The target was a maleylpyruvate isomerase N-terminal domain-containing protein from a Chloroflexia bacterium.

Target sequence: MNAMDVVRFGHLTLLGTLEPSAMDVIDRPGACGNWSVKDIVAHLGSYELVLIGILDEVSGDGSSTILDQYRDLGPEFNDAEVIKRRDQDFDGVLNELNRAHGTVLERLSTFTPERLGFGGTIPWYGDEYSLDDLLVYMYYGHKREHAAQIAVFREAGSAKR

Starting minibinder, 63 residues: RFRYDFEALFRAEYEHLPEWAKPEAEERYGEALERVAGGSPRERDRELVEVLIEVERRLAERQ

Backbone model:
């Protein structure tokens, strides 16, 4: 499996749903539960930062406050990270996501395919789960699902004029 | 949580492919299912995601 391509194409698909700019619907709630399109992008930015934290912890390069919060807050983490970013505009949350994505690619470039495949690297996901599994499910599948939500919401918003 | 049904995702993607891409996409999908026959759900999901990525890469190359 090419981990870089999994992460790249998951991200490109998400970005594709944000074009052309639909500024009239970006802040409208309801794209995912109560979240707006901007809130979804903020949420994905926080997950990119979590991935940087995971990669840094696995490589021994440091600790991460957002990773600690991810593990500690459980179900409450998603809304907490959205609320933290509620005062940013769309360009702010999108820029955070894109910069964090660049850092993810830089970090991933230092991992071997063998290391990415080790089971139990992420113990809170169980003894069988590897970094490869994390990327497939949370950084490709998760982004594809939110991309679909955004696309559906933008189509419905256009119809309600 | 969100559901990760990569077979459904492949089928949705397939319907929107240009006609030139459909035969190869179908062939790669069939080969992936053969490689993971009797494998775990996670192994199968990785193979299906690799098919999706390869199709996406091929489309990007033709732009």
């Amino acid at each position: 499996m090419n981990a870089m391509d999994v992460v790249r194409f998951g991200h490109l698909t998400l970005l594709g749903t944000l074009e052309p700019s639909a500024m009239d619907v970006i802040d409208r709630p309801g794209a995912c539960g109560n979240w707006s399109v901007k809130d979804i992008v903020a949420h994905l930015g926080s997950y990119e930062l979590v991935l940087i934290g995971i990669l840094d912890e696995v490589s021994g390069d440091g600790s991460s406050t957002i990773l600690d919060q991810y593990r500690d807050l459980g179900p409450e983490f998603n809304d907490a990270e959205v609320i933290k970013r509620r005062d940013q505009d769309f360009d702010g949350v999108l820029n955070e996501l894109n910069r964090a994505h660049g850092t993810v690619l830089e970090r991933l470039s230092t991992f071997t395919p063998e290391r990415l495949g080790f089971g139990g690297t992420i113990p809170w996901y169980g003894d069988e789960y590897s970094l490869d599994d994390l990327l497939v499910y949370m950084y490709y599948g998760h982004k594809r699902e939110h991309a679909a939500q955004i696309a559906v919401f933008r189509e419905a918003g256009s119809a309600k004029r | 949580r969100f559901r990760y049904d990569f077979e459904a995702l492949f089928r949705a993607e397939y319907e929107h492919l240009p006609e030139w891409a459909k035969p190869e996409a179908e062939e790669r999908y069939g080969e992936a299912l053969e490689r993971v026959a009797g494998g775990s759900p996670r192994e199968r999901d990785r193979e299906l995601v690799e098919v999706l990525i390869e199709v996406e890469r091929r489309l990007a190359e033709r732009q």

The site was largely helical. It joined the target's N-terminal stretch, including Met1, Asp5, Arg8 and Phe9, to a segment from Tyr125 to Glu145 that mixed aromatic and charged side chains. The binder faced it with its opening loop and its first and third helices.

All structures and outcomes described here were computed, and none was measured experimentally. Each step made one or two swaps in the running best binder, and only a variant that ranked higher was carried forward.

## Step 1: Positions 6 and 9

Two swaps in helix 1 changed phenylalanine 6 to leucine and leucine 9 to phenylalanine. Phe6 had rested against the target's Val136, Tyr137, Tyr140 and Gly141, and Leu9 against its Arg144. The variant ranked lower. The new Phe9 still met Arg144, but Leu6 only grazed Tyr137, suggesting that leucine could not fill the space left by the ring.

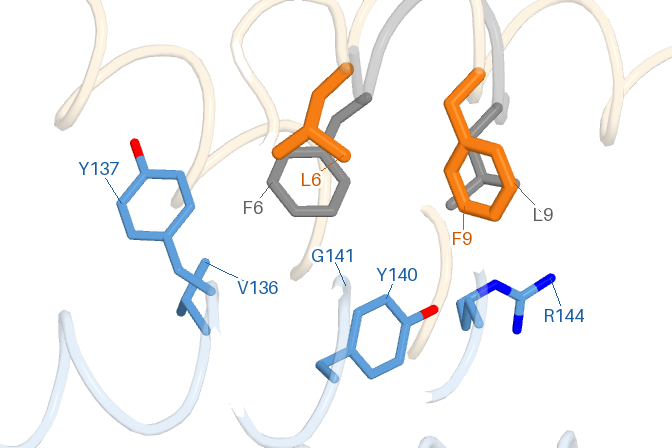
Phenylalanine 6 to leucine and leucine 9 to phenylalanine, with old side chains gray, new ones orange, and target residues including Tyr137 and Arg144 blue. The close-ups each come from a single predicted structure, whose polar contacts are dashed; the text counts only contacts that most of the models share.

## Step 2: Position 60

Changing alanine 60 to glutamate altered a helix 3 residue with no stable target contact. This design came out ahead in the prediction and became the running best. Glu60 formed a salt bridge with the target's Arg8 and lay against its Phe9, probably extending the interface to groups that alanine could not reach.

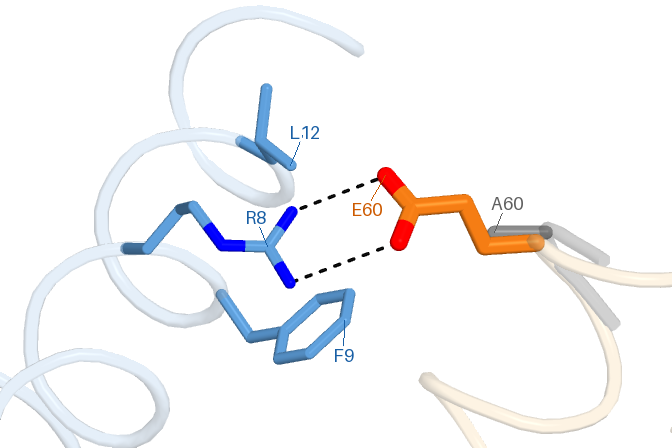
Alanine 60 to glutamate, beside target Arg8, Phe9 and Leu12.

## Step 3: Position 9

The swap of leucine 9 to phenylalanine, next to target Arg144, was now made alone. It ranked higher and was kept. The ring touched the target's Gly141 as well as Arg144, plausibly covering the backbone that glycine leaves exposed. This pointed to Leu6 as the liability in step 1.

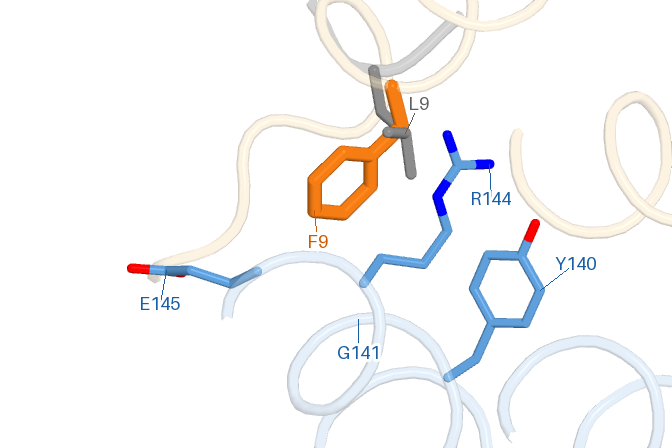
Leucine 9 to phenylalanine, near target Gly141 and Arg144.

## Step 4: Position 59

In helix 3, the swap of leucine 59 to valine replaced a residue with no lasting target contact. The ranking hardly moved. Valine made no such contact either, which probably explained the indifference.

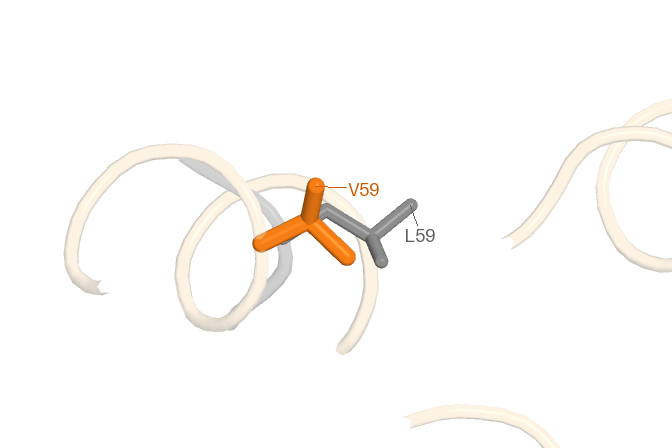
Leucine 59 to valine, with no target residue near enough to draw.

## Step 5: Positions 42 and 53

This step changed arginine 42 to isoleucine and isoleucine 53 to lysine, both in helix 3. Arg42 had paired with the target's Glu128 and touched Tyr137, while Ile53 sat among its Asp5, Val6, Phe9 and Tyr140. The variant ranked far lower and could not be placed reliably on the target. Losing a salt bridge or burying a charge in mostly nonpolar surroundings could each have been responsible.

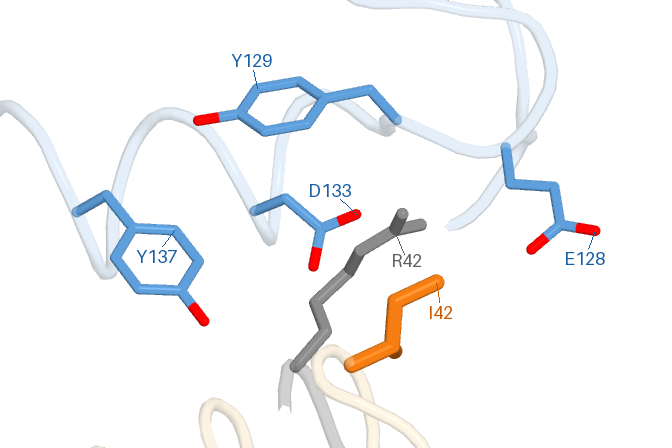
Arginine 42 to isoleucine, overlaid on the earlier design's pose near target Glu128, Asp133 and Tyr137.

## Step 6: Positions 45 and 50

Helix 3 next received the swaps aspartate 45 to asparagine and glutamate 50 to tryptophan. Asp45 had hydrogen-bonded to target Tyr137, and Glu50 had touched target Met1. The pair came out far behind in the prediction. Asn45 kept the hydrogen bond and Trp50 reached the target's Met1 and Asn2, although binder Arg42 lost its bridge to Glu128. Removing two negative charges may have mattered, but neither swap was isolated.

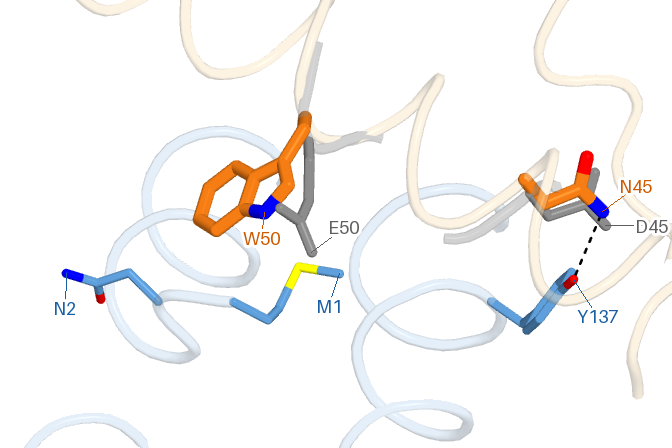
Glutamate 50 to tryptophan and aspartate 45 to asparagine, with target Met1, Asn2 and Tyr137.

## Step 7: Position 42

A single swap, arginine 42 to histidine, replaced the side chain contacting target Glu128 and Tyr137. It ranked lower. His42 lay against the target's Tyr129, Asp133 and Tyr137 without a salt bridge, so a shorter, mostly neutral residue apparently suited this acidic patch less well.

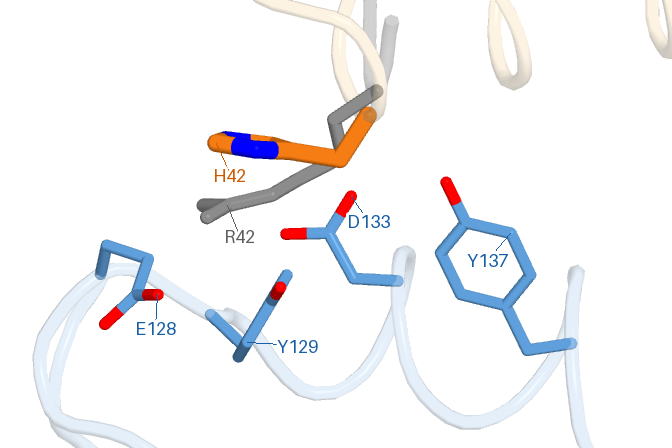
Arginine 42 to histidine, among target Glu128, Tyr129, Asp133 and Tyr137.

## Step 8: Positions 46 and 53

The swaps were arginine 46 to lysine and isoleucine 53 to leucine. Arg46 had bridged the target's Asp132 and Asp133, and Ile53 occupied the patch around its Val6, Phe9 and Tyr140. The variant came out about level with the running best. Lys46 kept the Asp133 bridge and Leu53 most of the packing, so preserving charge and hydrophobicity seemed sufficient.

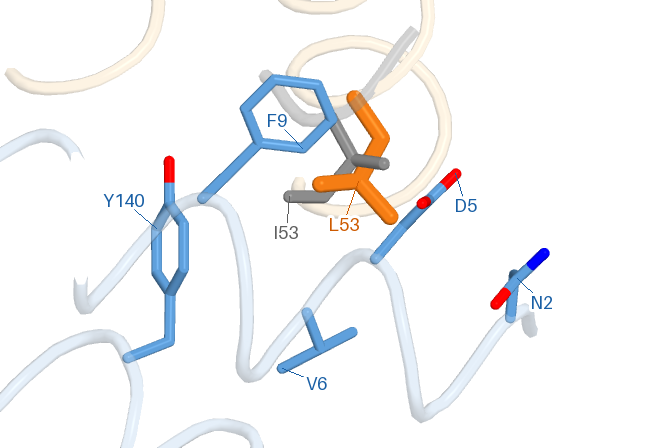
Isoleucine 53 to leucine, near target Val6, Phe9 and Tyr140.

## Step 9: Positions 26 and 55

This step changed glutamate 26 to leucine in helix 2 and valine 55 to alanine in helix 3. Neither old residue had engaged the target steadily. The design ranked higher, and both swaps were carried forward. The new residues also stayed off the interface, and shifts in other contacts gave no clear explanation. An effect on the binder's own fold was possible, with neither swap separately creditable.

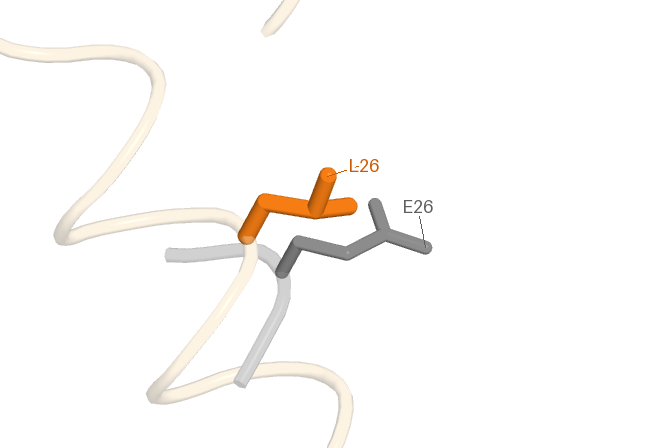
Glutamate 26 to leucine, with no target residue in drawing range.

## Step 10: Position 1

The swap of arginine 1 to proline altered the tip of the opening loop, which had touched target Tyr125. The ranking was essentially unchanged. Pro1 met target Tyr129 instead, apparently trading one peripheral contact for another.

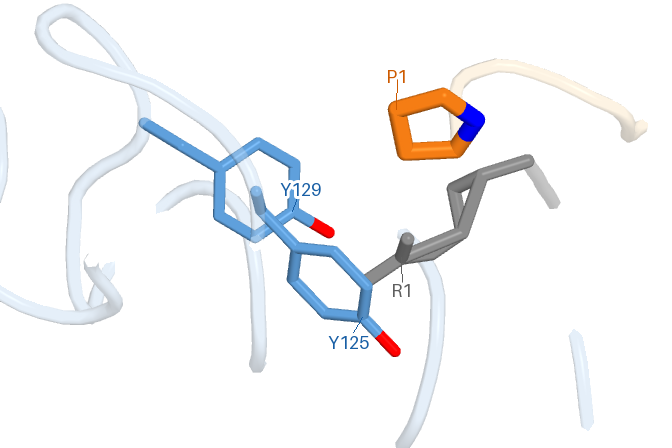
Arginine 1 to proline, with target Tyr125 and Tyr129.

## Step 11: Position 42

The change of arginine 42 to histidine recurred in the updated running best, where Arg42 paired with target Asp133. It fell far behind in the prediction. Histidine touched the target's Glu128, Tyr129, Asp133 and Tyr137 but formed no salt bridge, and binder Arg46 lost its bridge to Asp132. Broader packing seemed a poor substitute for charge.

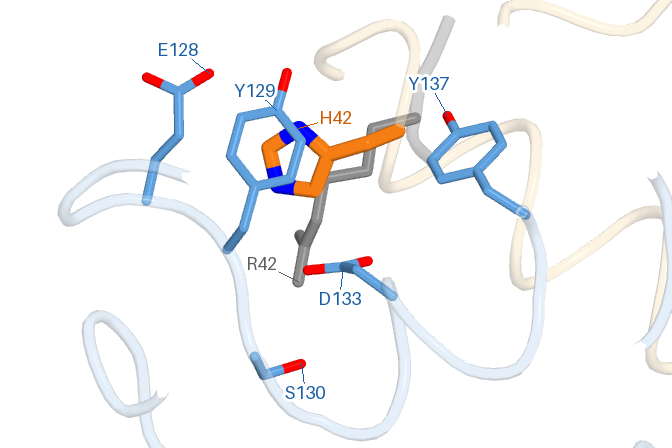
Arginine 42 to histidine, beside target Glu128, Asp133 and Tyr137.

## Step 12: Positions 42 and 53

Here arginine 42 to histidine was combined with isoleucine 53 to valine, affecting the bridge to target Asp133 and the packing around target Phe9. The result ranked far lower. Val53 retained isoleucine's partners, whereas His42 offered Asp133 a hydrogen bond in place of the salt bridge. Given the earlier histidine variants, the lost charge was the likelier cause.

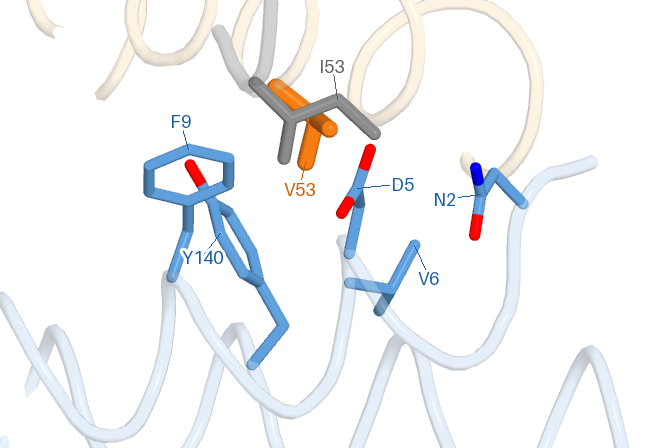
Isoleucine 53 to valine, with target Asp5, Val6, Phe9 and Tyr140.

## Step 13: Position 53

Made alone, the swap of isoleucine 53 to valine shortened the side chain facing target Asp5, Val6, Phe9 and Tyr140. It ranked about the same. Valine reached the same residues, and its tolerance here supported histidine as the source of the loss in step 12.

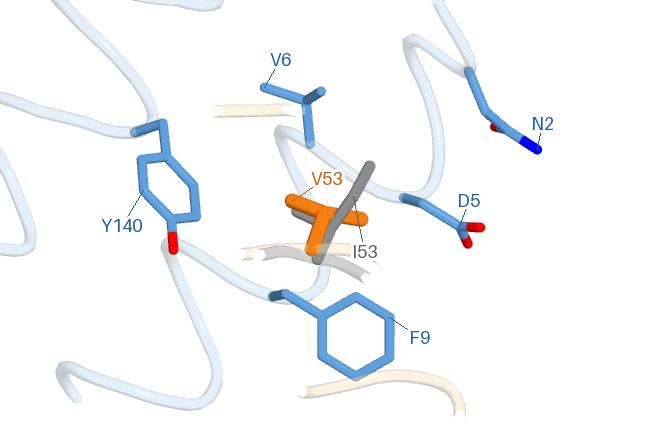
Isoleucine 53 to valine, near target Val6, Phe9 and Tyr140.

## Step 14: Positions 6 and 53

The swaps phenylalanine 6 to tyrosine and isoleucine 53 to leucine changed two neighbors of target Tyr140, with Phe6 also touching Val136 and Tyr137. The prediction put this variant far behind. Leu53 preserved its position's contacts, and Tyr6 added hydrogen bonds to the target backbone at Val136 and Gly141. Because leucine had been tolerated in step 8, suspicion fell on tyrosine, whose hydroxyl may have cost more to bury than those bonds repaid.

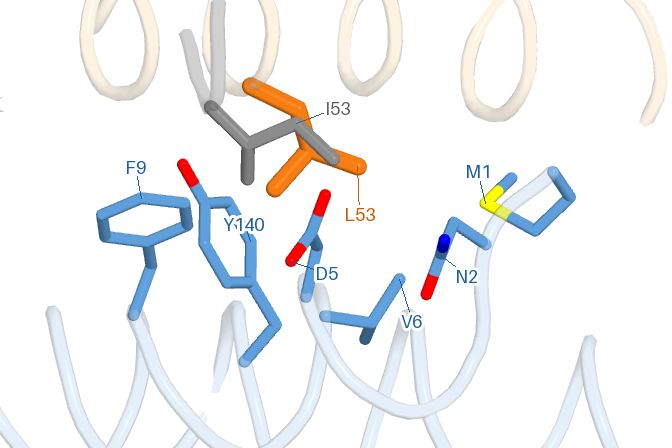
Isoleucine 53 to leucine, among target Asp5, Val6, Phe9 and Tyr140.

## Step 15: Position 41

Early in helix 3, the swap of proline 41 to arginine replaced a residue that only brushed target Tyr137. There was no clear change in rank. Arginine's contact was equally marginal, and its charge apparently found no partner.

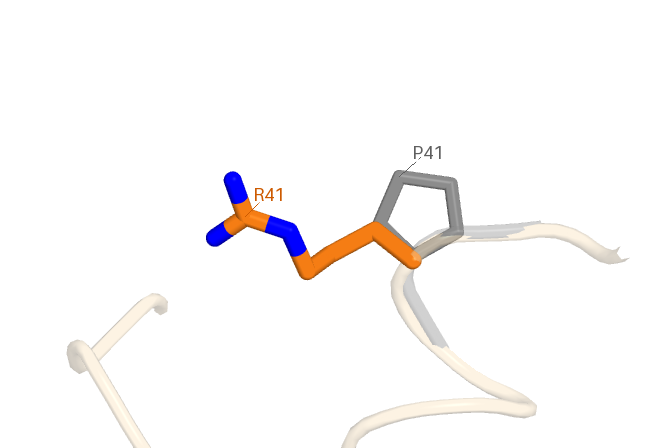
Proline 41 to arginine, with no target residue close enough to show.

## Step 16: Positions 3 and 53

This step paired arginine 3 to phenylalanine with isoleucine 53 to valine. Arg3, in the loop, had no persistent target contact, while Ile53 lay in the patch around target Phe9. The variant ranked far lower. Phe3 gained contact with target Tyr137 and Val53 kept its partners, so the contacts did not explain the drop. Valine alone had been neutral, implicating Phe3 or the combination.

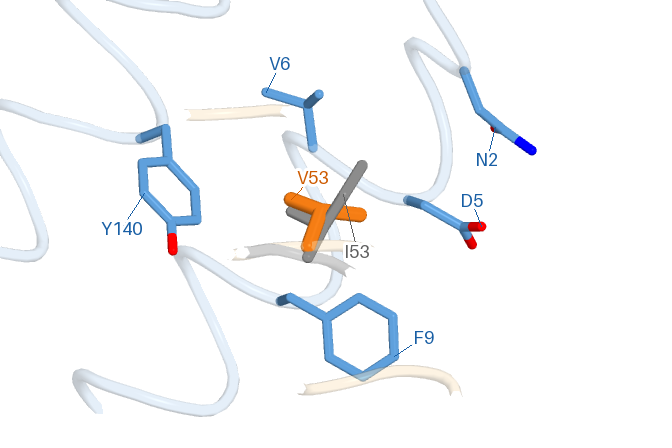
Isoleucine 53 to valine, beside target Asp5, Val6, Phe9 and Tyr140.

## Step 17: Position 50

The swap of glutamate 50 to glutamine neutralized a side chain resting on target Met1. It came out far behind in the prediction. Gln50 still touched Met1, but binder Arg46 lost its bridge to Asp132, and both Arg46 and Val49 lost contact with target Val136. The acid may have positioned Arg46 or complemented the target's amino terminus, either of which would also fit step 6.

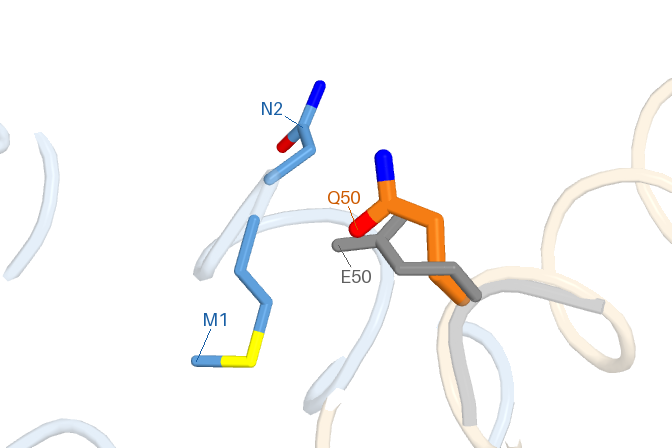
Glutamate 50 to glutamine, with target Met1 and Asn2.

## The overall best design

The design from step 9 was the overall best, ranking far higher than the start with a confidently predicted interface. It carried leucine 9 to phenylalanine, glutamate 26 to leucine, valine 55 to alanine and alanine 60 to glutamate.

Final sequence: RFRYDFEAFFRAEYEHLPEWAKPEALERYGEALERVAGGSPRERDRELVEVLIEAERRLEERQ

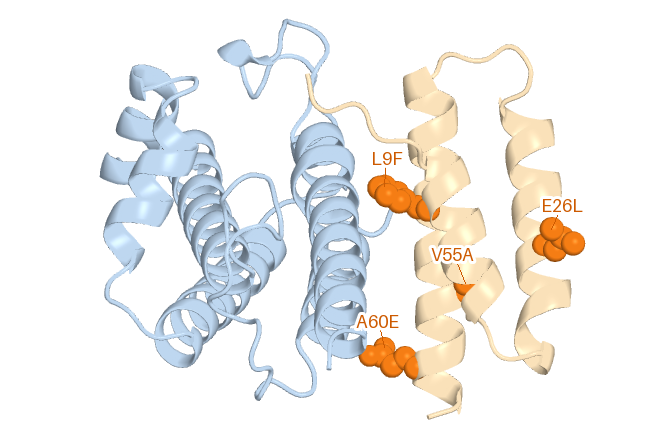
The final complex, with the target pale blue, the binder pale orange, and side chains differing from the start as orange spheres.

The predictions favored a nonpolar center bordered by complementary charges. At the center, they preferred phenylalanine at binder positions 6 and 9, against the target helix running through Val136 to Arg144, and an aliphatic residue at 53, where valine or leucine could stand in for isoleucine. Binder Tyr4, Val49 and Leu52 added packing but were never varied.

At the border, they favored binder Arg42 and a positive residue at 46 facing the target's acidic patch around Asp133, Glu50 beside its Met1, and Glu60 opposite its Arg8. The changes to avoid were loss of charge at 42 or 50 and, less certainly because they came in paired swaps, leucine or tyrosine at 6, lysine at 53 and phenylalanine at 3.